# Nanobody substitutions against a CHRD domain-containing protein

The target is a CHRD domain-containing protein from Actinomycetota.

Target sequence: MKKSTKFATFAAATAALGFGFTGIAAAAHGGASTDGYFSGRAEIDSSATNNRIVGDPNGRGYAEVSSPGGGVVCFELYVSKIATPTAAHIHEATAGSNGPVVVTLAPPVNGYSEGCVDTGDADLAADIVLRESSEYYVNVHNAEFPGGAVRAQLGN

Starting nanobody, numbered sequentially along its chain: QVQLVESGGGLAKPGGSLRLSCVATGTSIKGNTMGWYRQAPGKDRELVAEINSEGYTYYADSVKGRFTISRDDAKNAVYLQMSDLKSEDTAVYYCNILKPLGGGTVARQKMYWGQGTRVTVSS

Here is the predicted structure of the unmutated complex.
Amino acid sequence: MKKSTKFATFAAATAALGFGFTGIAAAAHGGASTDGYFSGRAEIDSSATNNRIVGDPNGRGYAEVSSPGGGVVCFELYVSKIATPTAAHIHEATAGSNGPVVVTLAPPVNGYSEGCVDTGDADLAADIVLRESSEYYVNVHNAEFPGGAVRAQLGN
Amino acid sequence: QVQLVESGGGLAKPGGSLRLSCVATGTSIKGNTMGWYRQAPGKDRELVAEINSEGYTYYADSVKGRFTISRDDAKNAVYLQMSDLKSEDTAVYYCNILKPLGGGTVARQKMYWGQGTRVTVSS
Repeated sequence: MKKSTKFATFAAATAALGFGFTGIAAAAHGGASTDGYFSGRAEIDSSATNNRIVGDPNGRGYAEVSSPGGGVVCFELYVSKIATPTAAHIHEATAGSNGPVVVTLAPPVNGYSEGCVDTGDADLAADIVLRESSEYYVNVHNAEFPGGAVRAQLGN
Repeated sequence: QVQLVESGGGLAKPGGSLRLSCVATGTSIKGNTMGWYRQAPGKDRELVAEINSEGYTYYADSVKGRFTISRDDAKNAVYLQMSDLKSEDTAVYYCNILKPLGGGTVARQKMYWGQGTRVTVSS
């Protein structure tokens, strides 16, 4: 458990519950969701010393990310005014920073995609949709902007 | 059963090169996104490179310009050519496939992993 202050609740506080704390943890993020709005100005190249903006200035859209529980992450992505998407991801970083991909999503070809990915990692799913949403973002790539055309910080 | 078997890891010096291979059995890679992840000691697993069924690629910022992912659907394999290696590239490298699961009204996919191949870059 990397974010210990957020998981103090894994400690057994009530001996009377028959299903234990694993059931409580699954209920805590099952049905949770988070969202954000895509823009090109949110894409930066943090490998440069000045964090150069590299997204599509015309790009717009919306991302919703949810979990039914467990390690499953579900998504709805809407984009417009960008060239045909080739990839989409959830990354771990706060706004203004870049971070690693943690979930690969179906790209929103023709402006829309939806689906679910079973990551096998319930802590990741819970962090994305509930506990640490603002530390994650979704982005969408295309051939014109291979580093990312638009980015949506989650936690809105 | 889905199996991914990585090979090609080993010891390299800074500035050197290695080529990793991943061969799938029990499934076809055709039509599926393939990736290479790595996990350094004390760090979370991170995506290094990925290639979709149409051949579009993504690279982590830390490896862009140095690593190249490719696929050969006829050989059921994905490759990672690593050049200009740095000590920061020291990790276990895992092959990954993202495969659809059937059923339901919403498409669902699952990540499957290989066992990993170790890369060590040291002077």

All structures and outcomes here come from computed predictions, and none is measured.

1. Predicted binding to the target, given Y56F in CDR2, stays level. Phenylalanine rests against target T86 just as tyrosine does, which suggests that the hydroxyl adds little. The starting nanobody remains the best design so far.

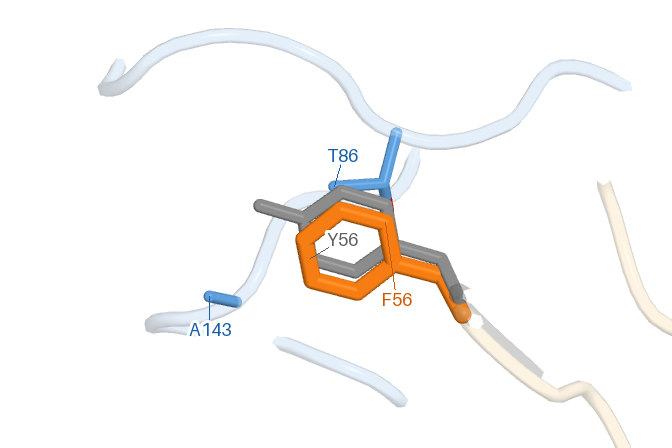
Y56F beside target T86 and A143, with the old side chain gray, the new one orange and target residues blue. Here and below, any dashes link polar atoms that lie close in one sampled model; the text counts only contacts that most of the models share.

2. For the Y58W mutant in CDR2, the computed strength of binding shrinks. Tryptophan keeps the tyrosine's contacts with target H89, V101 and H141 and adds a hydrogen bond to H141. The contacts do not explain the decline, though the larger ring may fit less comfortably. Y58 stays.

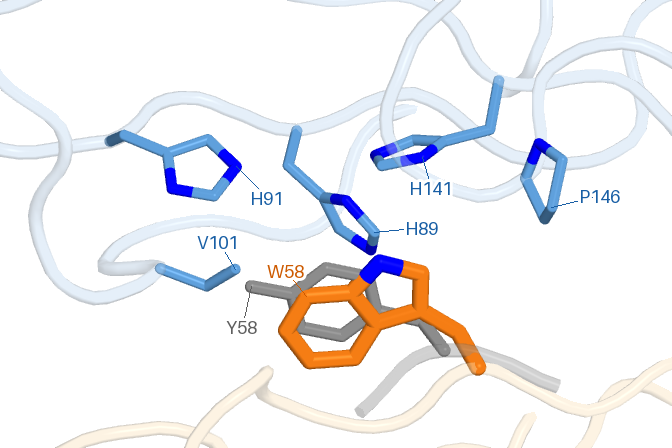
Y58W among target H89, H91, V101, H141 and P146.

3. What is modeled here is N52L in CDR2, and it appears to impair binding. Asparagine hydrogen-bonds to the backbone of target T86, whereas leucine only grazes that residue, and the binder shifts on the target. Leucine is similar in size but has no polar side-chain group, so the lost bond is the likely cost. N52 is kept.

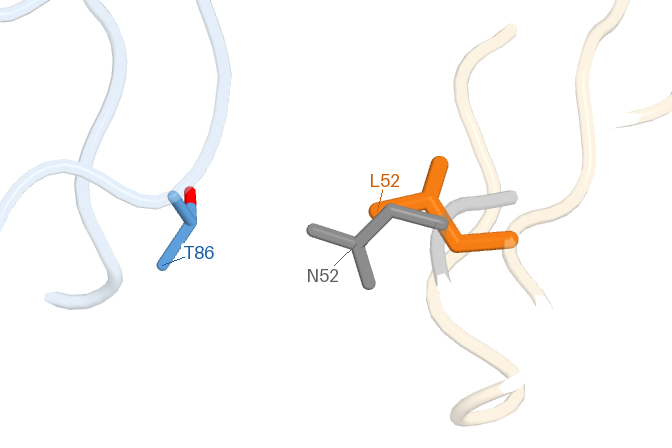
N52L next to target T86.

4. For the binder carrying K110L in CDR3, predicted association is disfavored relative to the best design so far. Both side chains lie against target D118, but the neighboring binder residue M111 loses its backbone hydrogen bond with D118 and its contact with target T119. A positive lysine near the acidic aspartate may help hold this stretch in place. K110 stays.

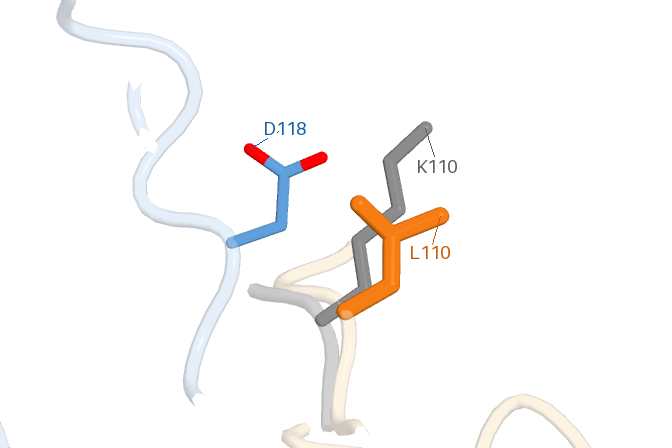
K110L beside target D118.

5. A107L, applied to CDR3, yields a binder predicted to be tighter. The backbone hydrogen bond to C116, in a target strand, persists, while packing is lost between binder E50 and target H89 and between binder R108 and target C116. No new contact accounts for the gain. One possibility is that leucine favors the extended backbone shape needed to pair with a strand. This mutant becomes the best design so far.

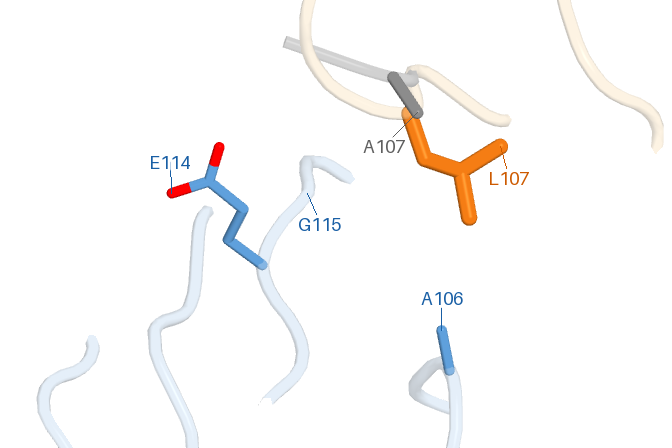
A107L near target A106, E114 and G115.

6. If M111Q is introduced into CDR3, binding is expected to weaken. Methionine lies against target V117 and T119 and forms a backbone hydrogen bond with target D118; glutamine makes only glancing contact with D118 and T119. Its polar amide probably suits the valine surface less well. Binder D44 also ceases to sit near the like-charged target E92, which evidently does not compensate. M111 is retained.

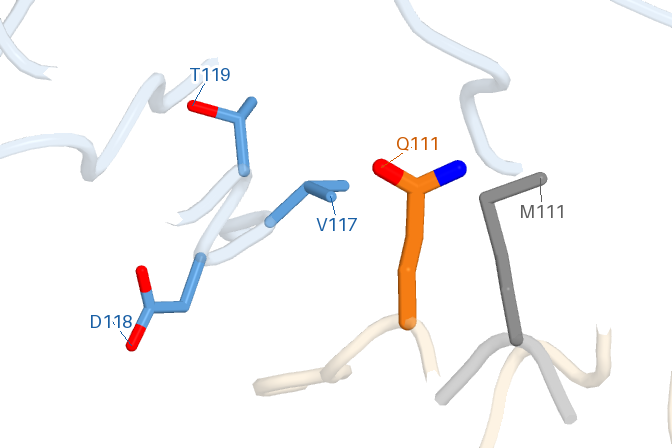
M111Q alongside target V117, D118 and T119.

7. Modeled binding, given Y58R in CDR2, drops sharply. In the best design so far, tyrosine touches target H89, H91, V101 and H141, and arginine keeps only H141. Binder E50 stops packing against target T104 and binder N52 loses its bond to target T86, although framework L47 gains a backbone bond with target V101. The long, charged side chain seems to unsettle the surrounding CDR2 contacts. Y58 stays.

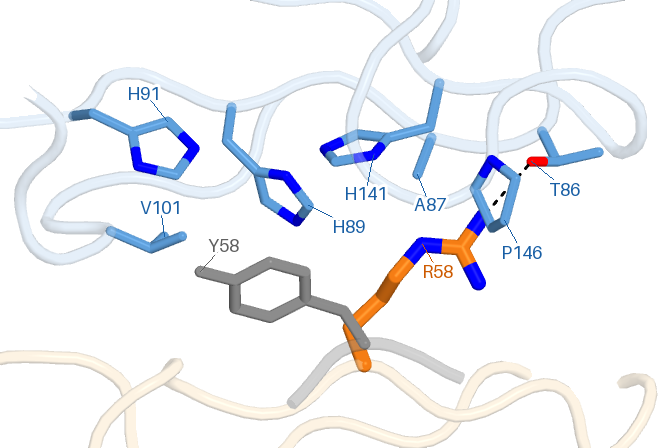
Y58R with target residues including T86, H89, H91, V101 and H141.

8. For the E50V mutant in CDR2, the predicted strength of binding shrinks greatly. Glutamate hydrogen-bonds to target H89 and T104, both in strands. With valine, the binder cannot be placed reliably, so there are no new contacts to read. A short nonpolar side chain can supply neither bond, which probably removes an anchor. E50 is kept.

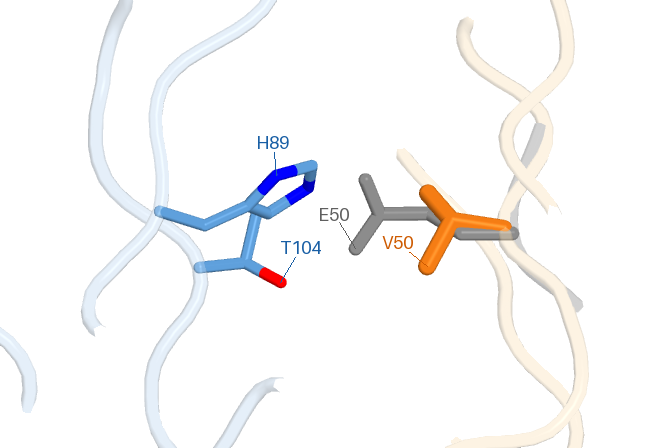
E50V laid onto the earlier design's pose, beside target H89 and T104.

9. The substitution modeled in this case is E50F, and it appears to impair binding severely. Again no dependable bound arrangement emerges. Phenylalanine is much larger than valine but equally unable to make the glutamate's bonds to target H89 and T104, suggesting that hydrophobic bulk cannot replace them. The A107L mutant remains the best design so far.

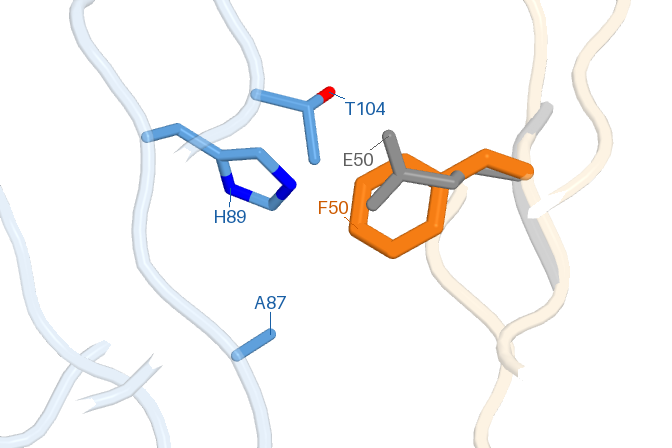
E50F overlaid on the earlier design's pose, near target A87, H89 and T104.

10. For the binder carrying R108I in CDR3, computed association is on par with the best design so far. Arginine and isoleucine each only brush target C116, and binder V106 loses its contact with target E114 at no evident cost. The charge at position 108 seems to matter little. The substitution is not carried forward.

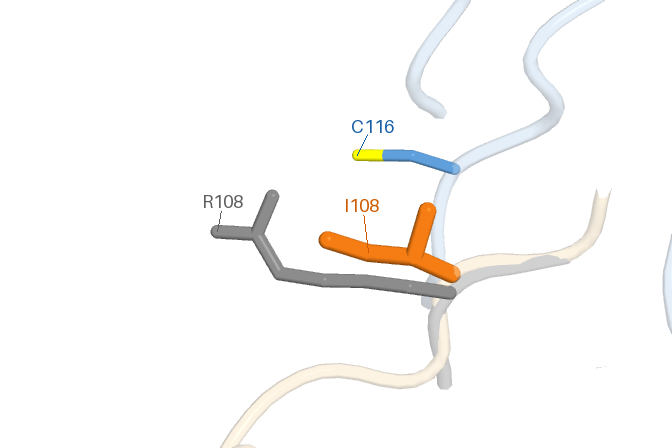
R108I next to target C116.

11. Y58T, applied to CDR2, yields a binder predicted to be equivalent to the best design so far. Threonine keeps contact with target H89 but gives up H91, V101 and H141, while binder E50 regains its packing against H89. The ring therefore looks dispensable: a small neutral residue is tolerated where bulkier tryptophan and charged arginine are not. With no gain, Y58 stays.

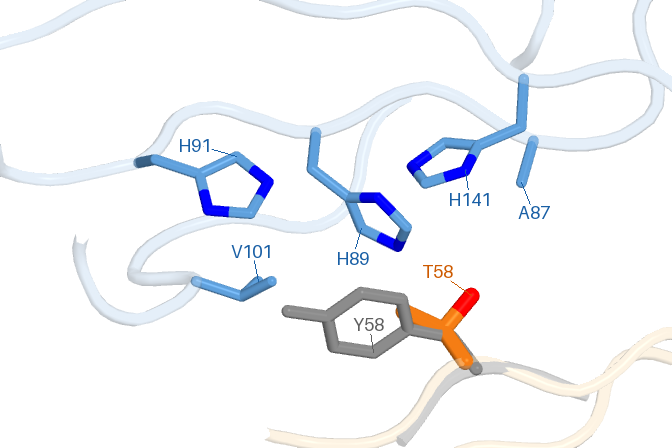
Y58T among target A87, H89, H91, V101 and H141.

12. If V106Y is introduced into CDR3, binding is predicted to weaken greatly. Valine sits against target E114, whereas tyrosine only skims target E114, G115 and C116, and the binder changes position. The large ring may not fit beside this strand in the original arrangement. V106 is retained.

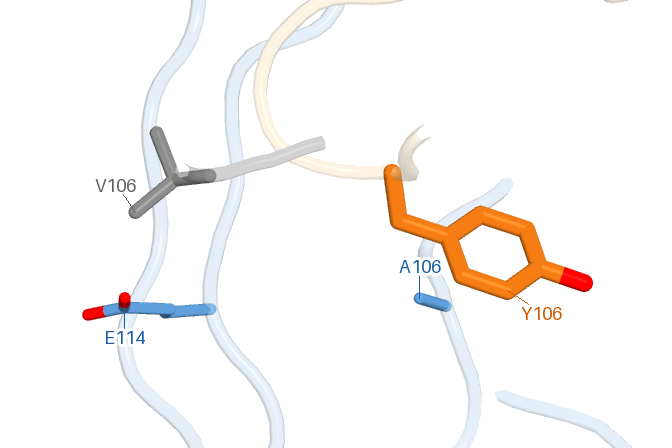
V106Y near target A106 and E114, with the old binder laid onto the new pose.

13. Computed binding, given M111G in CDR3, drops. Packing against target V117 and T119 and the backbone bond with target D118 give way to a faint contact with D118, and the binder moves. Glycine could in principle make the same backbone bond, as could glutamine, so the methionine side chain probably holds the backbone in position for it. M111 stays.

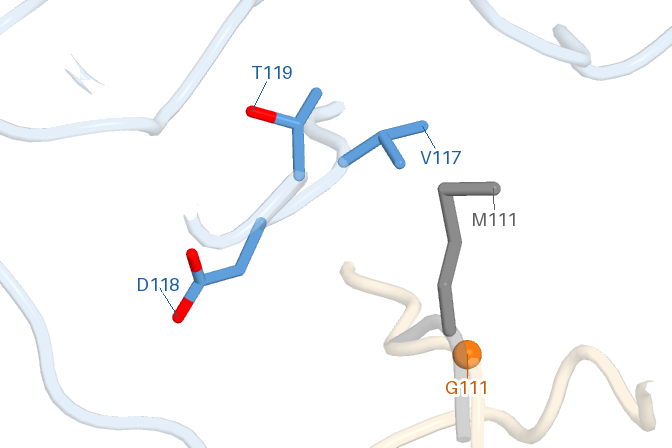
M111G alongside target V117, D118 and T119.

14. For the L98K mutant in CDR3, the expected strength of binding falls steeply. Leucine rests on target T104, and with lysine no trustworthy pose is found. A plausible cause is the cost of burying a charge at a nonpolar contact, on the same target residue that binder E50 engages. L98 is kept.

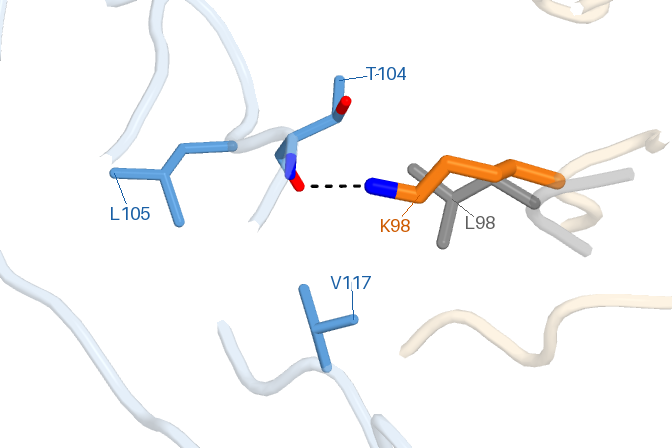
L98K near target T104, L105 and V117.

15. Here the modeled substitution is Y56D in CDR2, and it appears to impair binding. Aspartate still touches target T86, so the contacts alone give no reason. Since phenylalanine is tolerated, the position may prefer a broad aromatic surface to a small charged group that is costly to shield from water. Y56 stays.

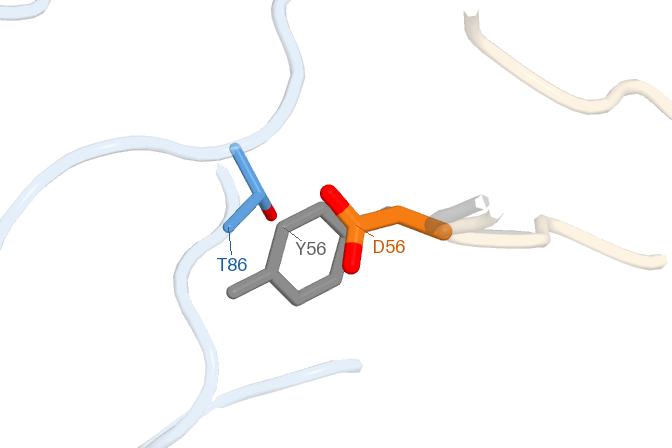
Y56D beside target T86.

16. For the binder carrying L107T in CDR3, modeled association is disfavored relative to the best design so far. The backbone bond to target C116 is unchanged and cannot explain the difference. Threonine also suits strands, so backbone preference alone is an unlikely reason for leucine's advantage. A larger nonpolar side chain better fits its lead over both alanine and threonine. L107 is retained.

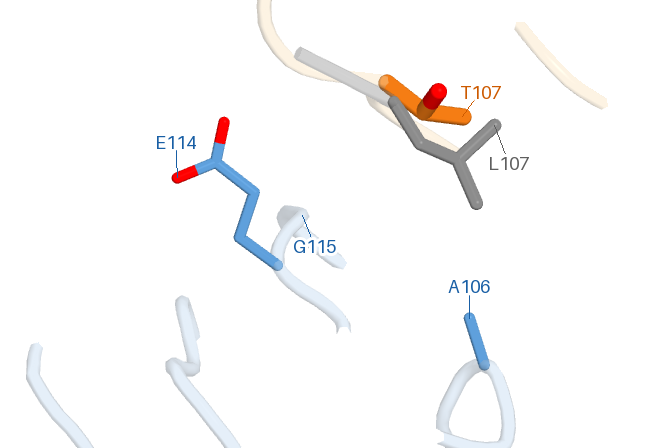
L107T near target A106, E114 and G115.

17. P100D, applied to CDR3, yields a tighter binder in the prediction. Neither residue makes lasting contact with the target, so the interface offers no direct explanation. Replacing proline may free the loop's backbone, or the added negative charge may act indirectly. P100D joins A107L in the best design so far.

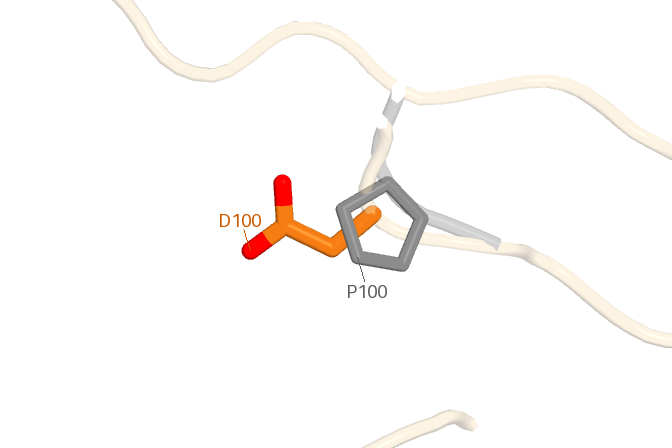
P100D, with no target residue close enough to be drawn.

18. If E50D is introduced into CDR2, binding is expected to weaken. Aspartate keeps the charge and the hydrogen bond to target T104 but loses both the bond and the packing with target H89. Being one methylene shorter, it apparently cannot reach both partners. E50 stays.

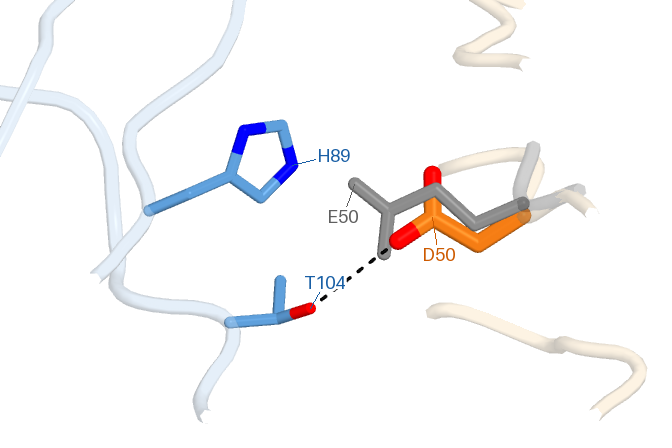
E50D beside target H89 and T104.

The best design overall is A107L/P100D. It is predicted to bind far better than the starting nanobody, and its interface is modeled with confidence.

Final sequence: QVQLVESGGGLAKPGGSLRLSCVATGTSIKGNTMGWYRQAPGKDRELVAEINSEGYTYYADSVKGRFTISRDDAKNAVYLQMSDLKSEDTAVYYCNILKDLGGGTVLRQKMYWGQGTRVTVSS

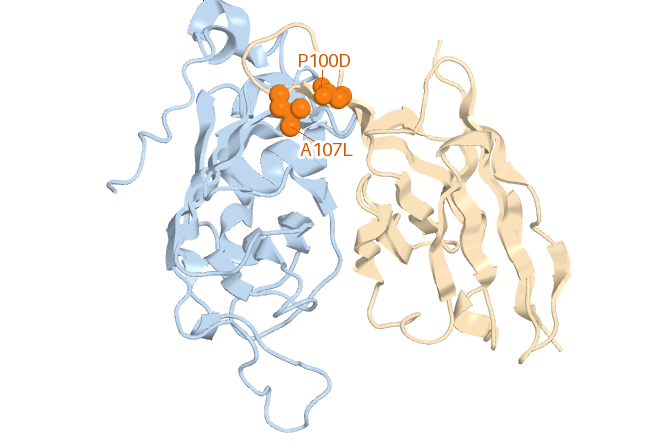
The whole final complex, with the target pale blue, the binder pale orange and the A107L/P100D side chains as orange spheres.

Against this target, the predictions favor a CDR2 with well-placed polar groups: glutamate at binder position 50, long enough to reach target H89 and T104, and asparagine at 52 for the backbone of target T86. Binder position 56 does best with an aromatic ring against T86, while 58 accepts tyrosine or threonine beside target H89. Framework L47 also touches target V101, but its role is untested.

In CDR3, the predictions favor backbone pairing of binder residues 107, 109 and 111 with target C116 and D118. The preferred side chains are leucine at 107, lysine at 110 beside target D118, and methionine at 111 against target V117 and T119, along with leucine at 98 on target T104. Aspartate at binder position 100 helps without a steady contact, and 108 accepts arginine or isoleucine.

The predictions most strongly disfavor nonpolar residues at binder position 50, arginine at 58, lysine at 98 and tyrosine at 106. They also count against aspartate at 50 or 56, leucine at 52 or 110, tryptophan at 58, threonine at 107, and glutamine or glycine at 111.